# Fitting a minibinder to heme oxygenase HutZ

How does a small protein grip a surface where greasy side chains lie beside charged ones? Covering nonpolar groups is generally favorable, but taking water away from a charge is costly unless a suitable partner replaces it. This site on heme oxygenase HutZ poses that problem to a 64-residue binder with two helices.

All structures and binding effects described here are computed, and none is measured in a laboratory.

The target sequence is: MDQQVKQERLQGRLEPEIKEFRQERKTLQLATVDAQGRPNVSYAPFVQNQEGYFVLISHIARHARNLEVNPQVSIMMIEDETEAKQLFARKRLTFDAVASMVERDSELWCQVIAQMGERFGEIIDGLSQLQDFMLFRLQPEQGLFVKGFGQAYQVSGDDLVDFVHLEEGHRKISNG

The starting binder is: GPDMKVRDDDTLEEAREKLDAQKELMMEIVRNIHDDPSNKDAYEKLLDDVEKLYSDKFKEYASR

Predicted complex (target, then binder):
Amino acid sequence: MDQQVKQERLQGRLEPEIKEFRQERKTLQLATVDAQGRPNVSYAPFVQNQEGYFVLISHIARHARNLEVNPQVSIMMIEDETEAKQLFARKRLTFDAVASMVERDSELWCQVIAQMGERFGEIIDGLSQLQDFMLFRLQPEQGLFVKGFGQAYQVSGDDLVDFVHLEEGHRKISNG
Amino acid sequence: GPDMKVRDDDTLEEAREKLDAQKELMMEIVRNIHDDPSNKDAYEKLLDDVEKLYSDKFKEYASR
Repeated sequence: MDQQVKQERLQGRLEPEIKEFRQERKTLQLATVDAQGRPNVSYAPFVQNQEGYFVLISHIARHARNLEVNPQVSIMMIEDETEAKQLFARKRLTFDAVASMVERDSELWCQVIAQMGERFGEIIDGLSQLQDFMLFRLQPEQGLFVKGFGQAYQVSGDDLVDFVHLEEGHRKISNG
Repeated sequence: GPDMKVRDDDTLEEAREKLDAQKELMMEIVRNIHDDPSNKDAYEKLLDDVEKLYSDKFKEYASR
């Protein structure tokens, strides 16, 4: 079978699964670092659109202060442990990403805040008007989509699956 | 998951349930960002702000 045909079939199957999985997640887990490289793990409500992932977070929290000084972030969406069919291969979508602050009251700010309000309710508009709340754009780069044991796929920031890495994935990925 | 936004055709009970869910999400986020004791006053003000946003919005719906 032609490699291009294999790639198109895989993309056609996985793209809707990735979209559905992402749509089911209300929060985004974040790994951020400060100027000295000290990590922090946190989570926040998010929305995603063609411009990337977005989190509205308070400056009183470490993750917001970290993103101001170090734009490197890793993001994860993961299924709940109690719903996992394979506890040691939980379904998840992760990306390396680059953060930037969205200018308050810009066109993008207003668009994203409205999208968050539709998703999380009208309290979002009130929170966004508090001056210590910041909106960060997280632009995804290379990522990984895991559906279960032996089903790990490298993906781009726009959900394109890398077929070459799938051929290299004939090895087991397990602790056993 | 359930629609968290109050809609025009919601009953008061449905609006309360949705506003409660919005508040619970925001309070959970606030509790998880209280990671620096020197921010105690800012953290407490943020909790008060969330409570006020909830209360003001519920009064608005209850007056319909």

Each mutant carries one substitution in the binder and is compared with the baseline, the best design so far.

## 1. M to L at position 27

Does M to L at position 27 make the binder grip HutZ better? Yes, predicted binding rises sharply, and this mutant becomes the baseline.

Neither side chain at this first-helix position keeps a steady contact with the target, but the binder settles differently. Its L25 gains packing against target I123, and its M26 against target G126 and L130. Meanwhile, binder M4 and K5 leave target F120 and E118, breaking a salt bridge. Leucine may act indirectly, by changing how the binder's helices fit together.

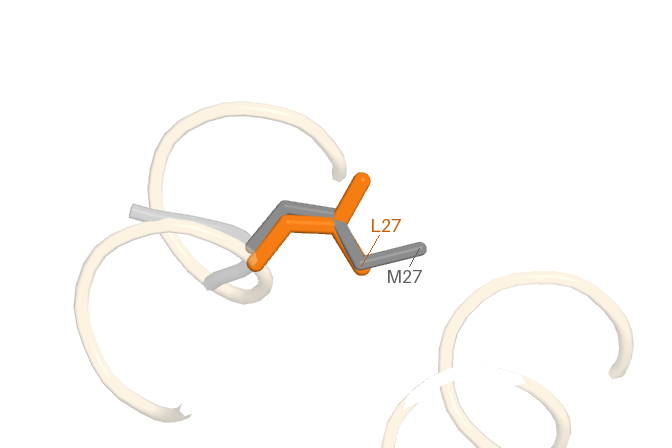
M to L at position 27 is shown with the old binder overlaid on the new pose, the old side chain gray and the new orange; target residues, blue in close-ups, are too distant to appear. These views use one predicted model apiece and draw its polar contacts as dashes; a bond that most other predictions lack is treated as absent in the text.

## 2. K to H at position 5

What does K to H at position 5 do to the strength of the complex? Nothing notable in the prediction, so the baseline stands.

In the binder's opening loop, lysine now rests against target E122. Histidine keeps that contact and adds a hydrogen bond. Such a bond may be worth little where water competes for the same groups.

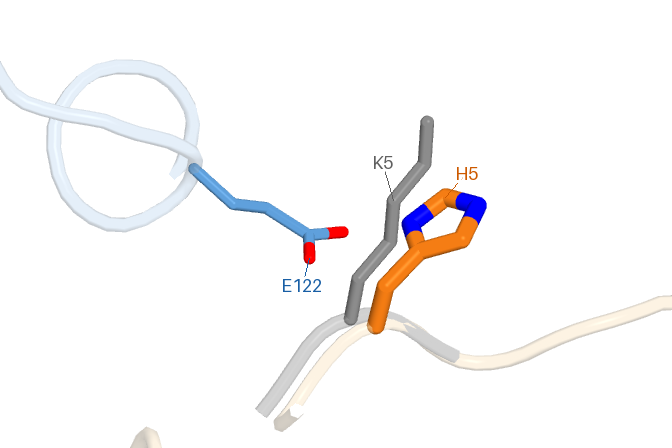
K to H at position 5 is shown beside target E122.

## 3. I to A at position 33

Is binding preserved with I to A at position 33? It is predicted to be preserved and improved, and the alanine is carried forward.

Isoleucine in the first helix presses against target S58, I60 and F133, whereas alanine only grazes S58, I60 and A61. Elsewhere, binder I29 gains target L127 and binder Y43 gains target I60, although binder D35 loses target A61. The smaller side chain plausibly gives other residues room to settle onto the nonpolar surface.

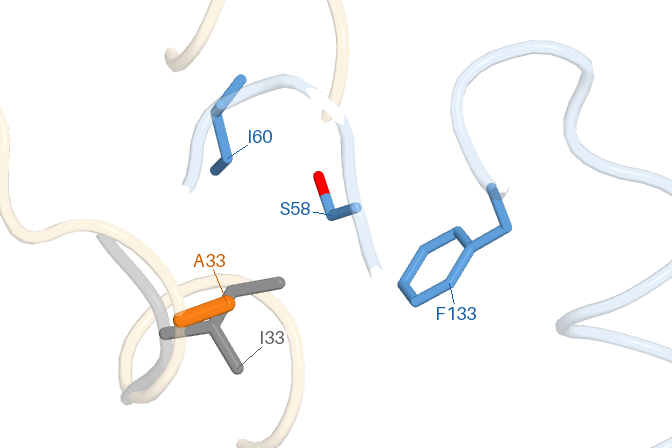
I to A at position 33 is shown with target S58, I60 and F133.

## 4. K to L at position 57

Does the mutant with K to L at position 57 bind less or more avidly than the baseline? Far less avidly, by the prediction, so lysine stays.

From the second helix, lysine forms a salt bridge with target D125 and a hydrogen bond with target Q129. Leucine can make neither and lies against target E122 and I123 instead. The binder shifts: its opening loop meets target K26, E118 and F120, while its L25 and M26 lose the packing gained in the first mutant. The polar links may help hold that arrangement.

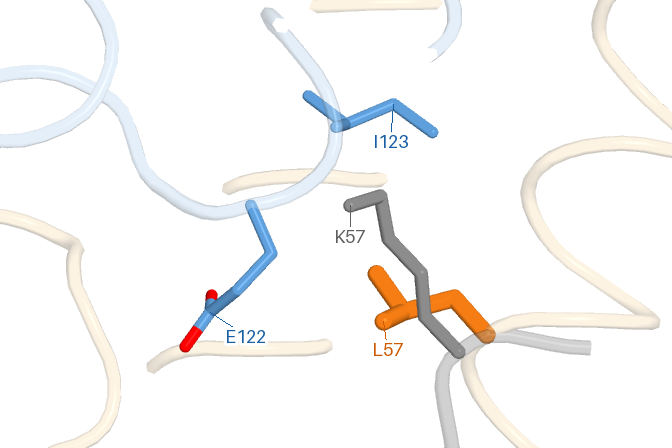
K to L at position 57 is shown with target E122 and I123, the old binder overlaid on the new pose.

## 5. K to H at position 5, alongside A33

What would you expect from K to H at position 5 now that the binder carries A33? Expect roughly unchanged binding, and the baseline stays.

Here lysine only brushes target E122, while histidine packs against it and forms a hydrogen bond. Again, a closer contact brings no clear predicted benefit.

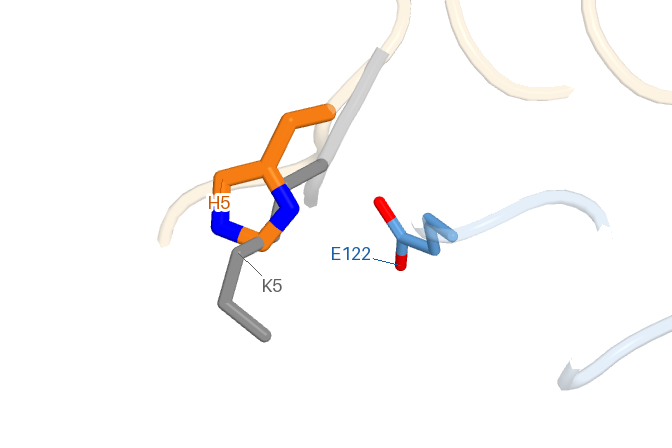
K to H at position 5 is shown next to target E122.

## 6. A to L at position 62

Does A to L at position 62 improve binding? No, predicted binding stays about the same, and alanine is kept.

This position lies near the end of the second helix, where neither residue holds a contact with HutZ. The added nonpolar bulk apparently has nothing on the target to cover.

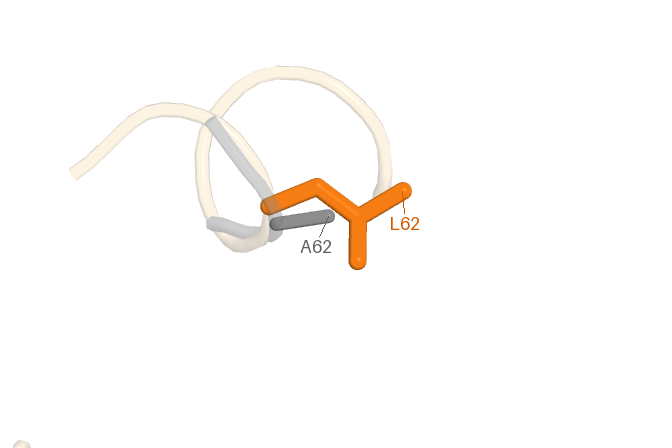
A to L at position 62 is shown with no target residue near enough to draw.

## 7. Q to M at position 22

What does Q to M at position 22 do to the complex? Its computed strength hardly changes, so glutamine remains.

Glutamine in the first helix skims target E122 and I123. Methionine lies more fully against both, and binder I29 also reaches I123. Any gain from covering the isoleucine may be offset by placing a nonpolar group beside the glutamate.

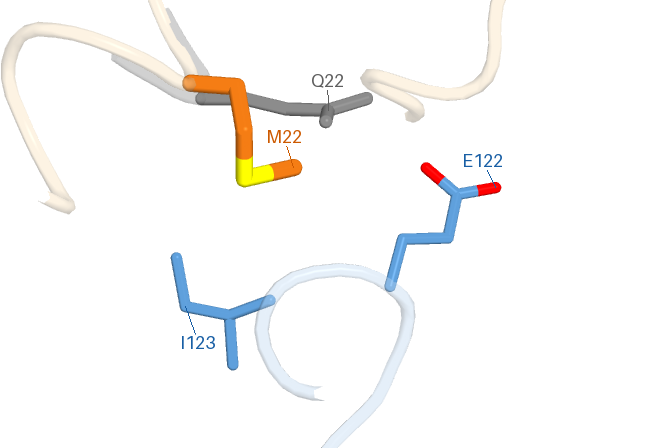
Q to M at position 22 is shown with target E122 and I123.

## 8. K to M at position 23

Is binding preserved with K to M at position 23? No, predicted binding is greatly reduced, and the substitution is dropped.

Neither residue at this first-helix position steadily touches HutZ. Even so, binder L25 loses target I123 and binder M26 loses target G126 and L130, while the opening loop returns to target E118 and F120. The contacts do not explain how position 23 brings this about.

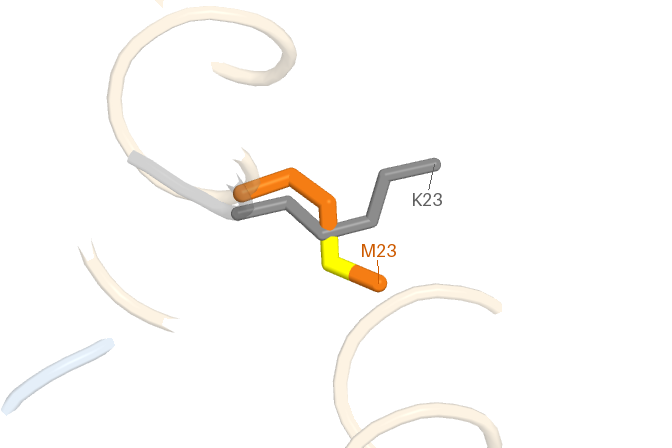
K to M at position 23 is shown with the old binder overlaid on the new pose and no target residue in range.

## 9. N to I at position 32

With N to I at position 32, does the binder hold HutZ less or more avidly? Much less avidly, according to the prediction, so asparagine stays.

Asparagine in the first helix makes a hydrogen bond to target Y43, which isoleucine replaces with packing. The binder moves, again trading the contacts of its L25 and M26 with target I123, G126 and L130 for opening-loop contacts. The branched, nonpolar side chain may not fit beside the tyrosine without displacing the helix.

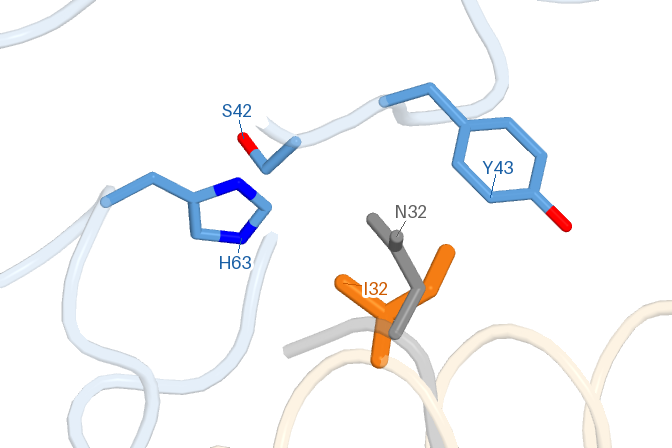
N to I at position 32 is shown with target S42, Y43 and H63, the old binder overlaid on the new pose.

## 10. K to N at position 57

What would you expect from K to N at position 57? Expect much weaker binding, which leaves lysine in the baseline.

Asparagine gives up the salt bridge to target D125 and the hydrogen bond to target Q129, and merely grazes target I123. Polarity alone seems insufficient, probably because this short, neutral side chain lacks lysine's reach and charge.

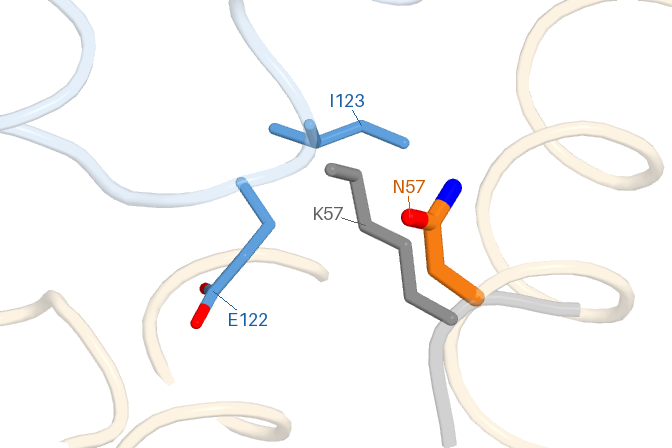
K to N at position 57 is shown with target E122 and I123, the old binder overlaid on the new pose.

## 11. E to R at position 51

Does E to R at position 51 make the binder hold on better? No, modelled binding is about the same, and glutamate stays.

The substitution reverses a charge on the second helix, but neither side chain has a lasting partner on HutZ. That probably explains why so drastic a chemical change matters so little.

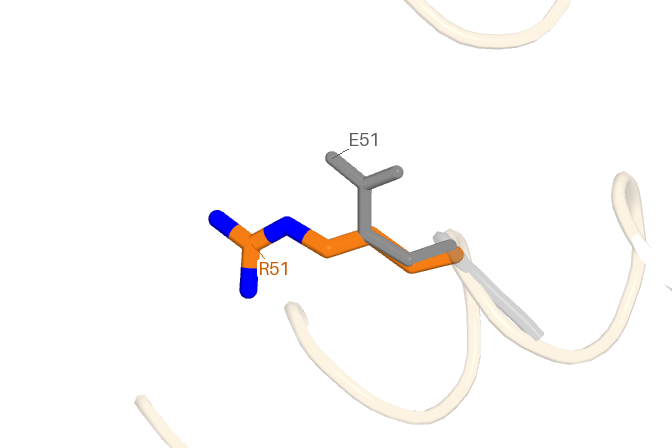
E to R at position 51 is shown with no target residue close enough to appear.

## 12. N to S at position 32

What does N to S at position 32 do to the strength of the complex? Nothing notable is predicted, and the baseline is unchanged.

Serine loses the hydrogen bond to target Y43 and finds no steady replacement, so that bond appears dispensable. This suggests that isoleucine's trouble here comes from its shape or greasiness more than from the missing bond.

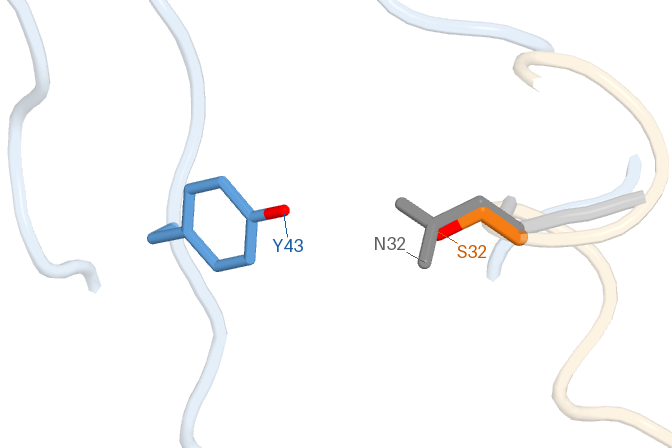
N to S at position 32 is shown beside target Y43.

## 13. V to I at position 30

Is binding preserved with V to I at position 30? Yes, it is essentially preserved in the prediction, and valine is retained.

Valine in the first helix lightly touches target I60 and F133. Isoleucine, one carbon larger, packs against the F133 ring. The chemistry is compatible, but the closer contact seems to add little.

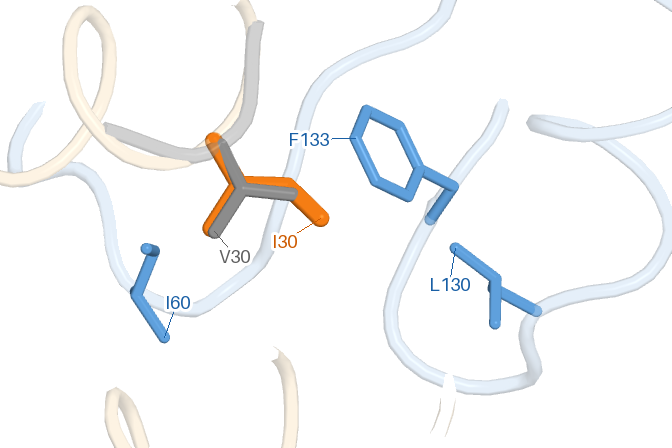
V to I at position 30 is shown with target I60, L130 and F133.

## 14. K to A at position 5

Does K to A at position 5 give less or more avid binding? The two designs are predicted to bind about equally, so lysine remains.

Both residues only brush target E122. Since removing the charge and most of the side chain matters as little as introducing histidine, this loop position probably bears little of the load.

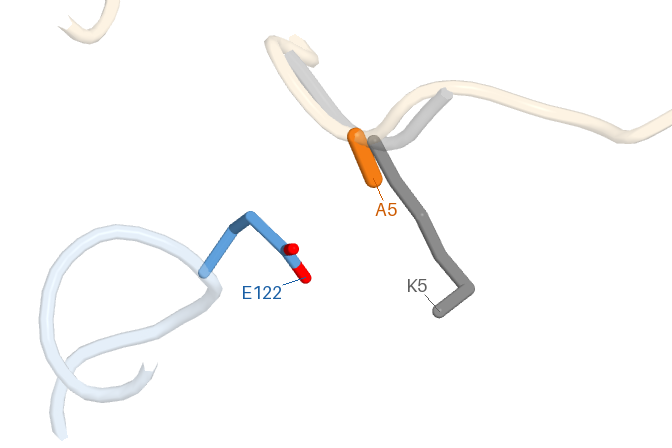
K to A at position 5 is shown near target E122.

## 15. L to M at position 25

What would you expect from L to M at position 25? Expect much the same binding, with leucine staying in the baseline.

Both side chains reach from the first helix to lie against target I123. They are nonpolar and similar in size, and either seems able to cover this spot.

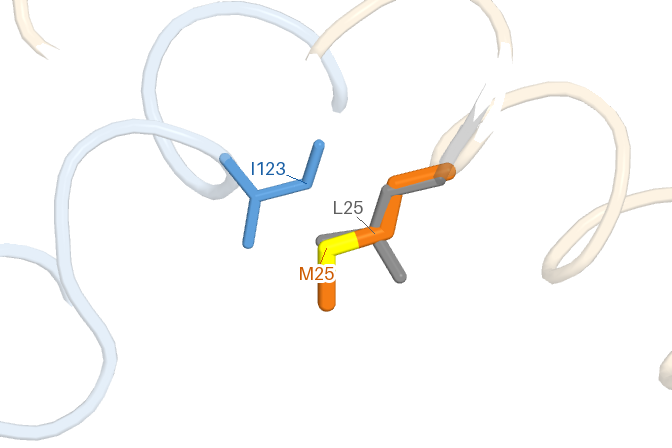
L to M at position 25 is shown with target I123.

## 16. D to E at position 49

Does D to E at position 49 strengthen binding? No, computed binding stays about level, and aspartate is kept.

Either acid on the second helix makes only glancing contact with target L130. Glutamate reaches farther, but a leucine side chain offers its charge no partner, which may be why the length goes unrewarded.

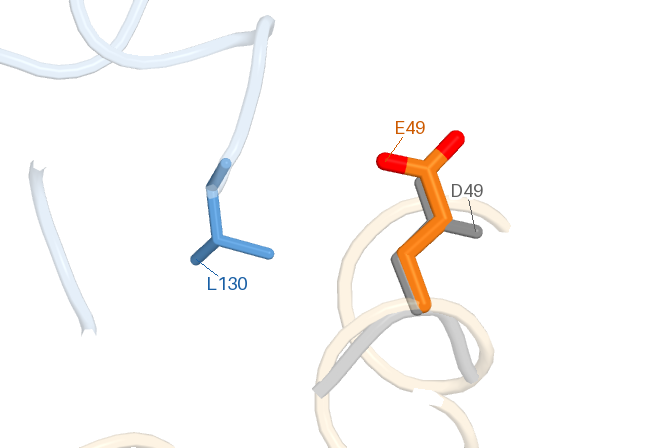
D to E at position 49 is shown beside target L130.

## 17. K to V at position 57

What does K to V at position 57 do to the complex? It is predicted to weaken it greatly, so lysine stays.

Like leucine, valine exchanges the links to target D125 and Q129 for packing against target E122 and I123. The binder shifts, engaging its opening loop while its L25 and M26 lose contacts. All three replacements remove a long, positively charged side chain, which points to the salt bridge as an anchor.

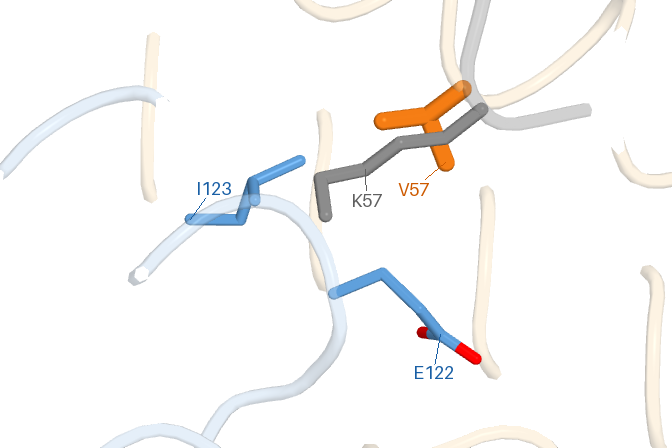
K to V at position 57 is shown with target E122 and I123, the old binder overlaid on the new pose.

## 18. M to A at position 26

Is binding preserved with M to A at position 26? Yes, and predicted binding improves, making this mutant the baseline.

Methionine in the first helix spreads across target I123, G126, L127 and L130, while alanine just skims I123 and L127. In exchange, binder I29 gains packing against target I123, and binder V30 against target F133. As at position 33, trimming a side chain may let its neighbors fit better, even when the original makes extensive contact.

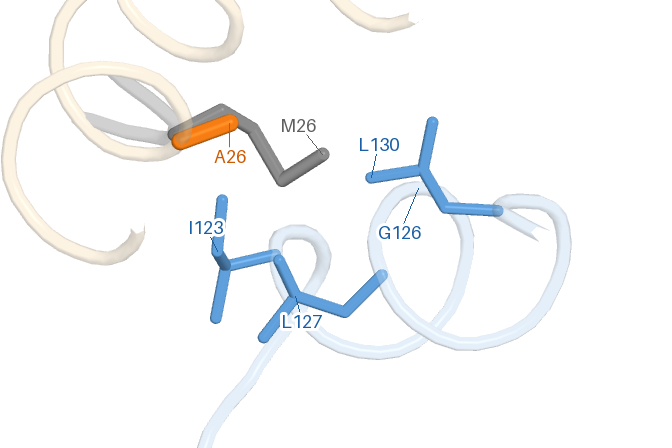
M to A at position 26 is shown with target I123, G126, L127 and L130.

## 19. V to A at position 30

Does the mutant with V to A at position 30 bind less or more avidly? About equally avidly, in the prediction, so valine stays.

Alanine gives up valine's packing against target F133 and only grazes target I60. Binder I29 also lies against F133 in the baseline, which may make the valine's contribution easy to spare.

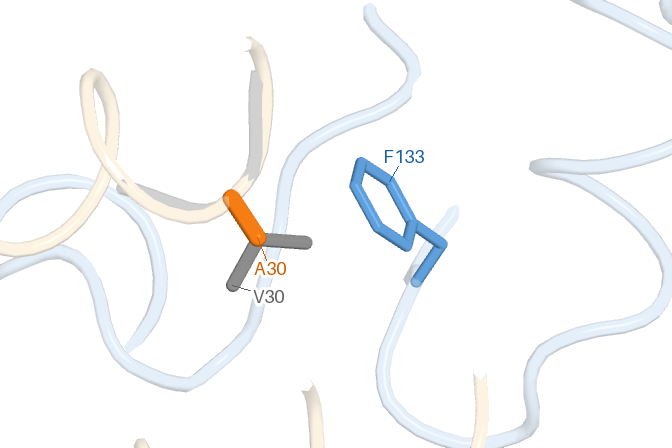
V to A at position 30 is shown with target F133.

## What HutZ wants from a binder

The best design combines M to L at position 27, I to A at position 33 and M to A at position 26. It is predicted to bind far better than the start, and its interface is modelled with confidence.

Its sequence is: GPDMKVRDDDTLEEAREKLDAQKELALEIVRNAHDDPSNKDAYEKLLDDVEKLYSDKFKEYASR

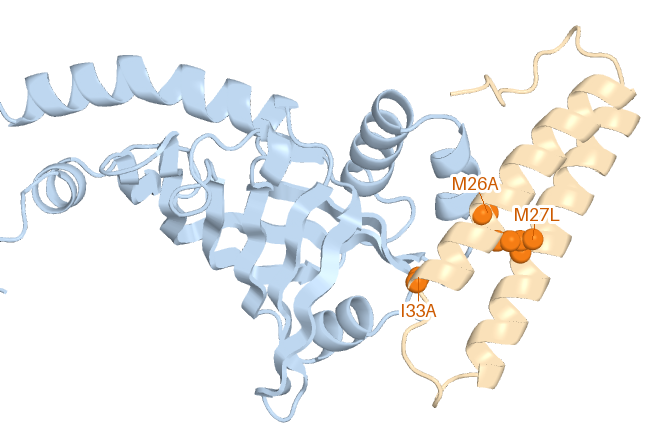
The whole final complex is shown with the target pale blue, the binder pale orange and the side chains that differ from the start as orange spheres.

The predictions favor a nonpolar center built from both helices. Binder L25 and I29 cover target I123, with I29 also reaching L127 and F133. Binder Y43 and L46 rest on target I60, and binder V50 and L53 on target L130. Alanine is favored over the larger original residues at binder positions 26 and 33, apparently leaving room for this packing. Leucine is favored at position 27, though it makes no steady target contact.

Around that center, the predictions favor matched charges, above all binder K57 paired with target D125. Binder D36 also forms a salt bridge with target R65, and binder D35 and N39 make hydrogen bonds to the target backbone at R62 and I60, although no mutant tests these. Binder positions 5, 22, 25, 30, 49, 51 and 62 tolerate the substitutions tried without clear gain.

The predictions argue against shorter, neutral residues at binder position 57, methionine in place of K23, and isoleucine at position 32, where small polar side chains are accepted. They also disfavor arrangements that bring the binder's opening loop onto target E118 and F120 at the expense of packing along the target's stretch from I123 to L130.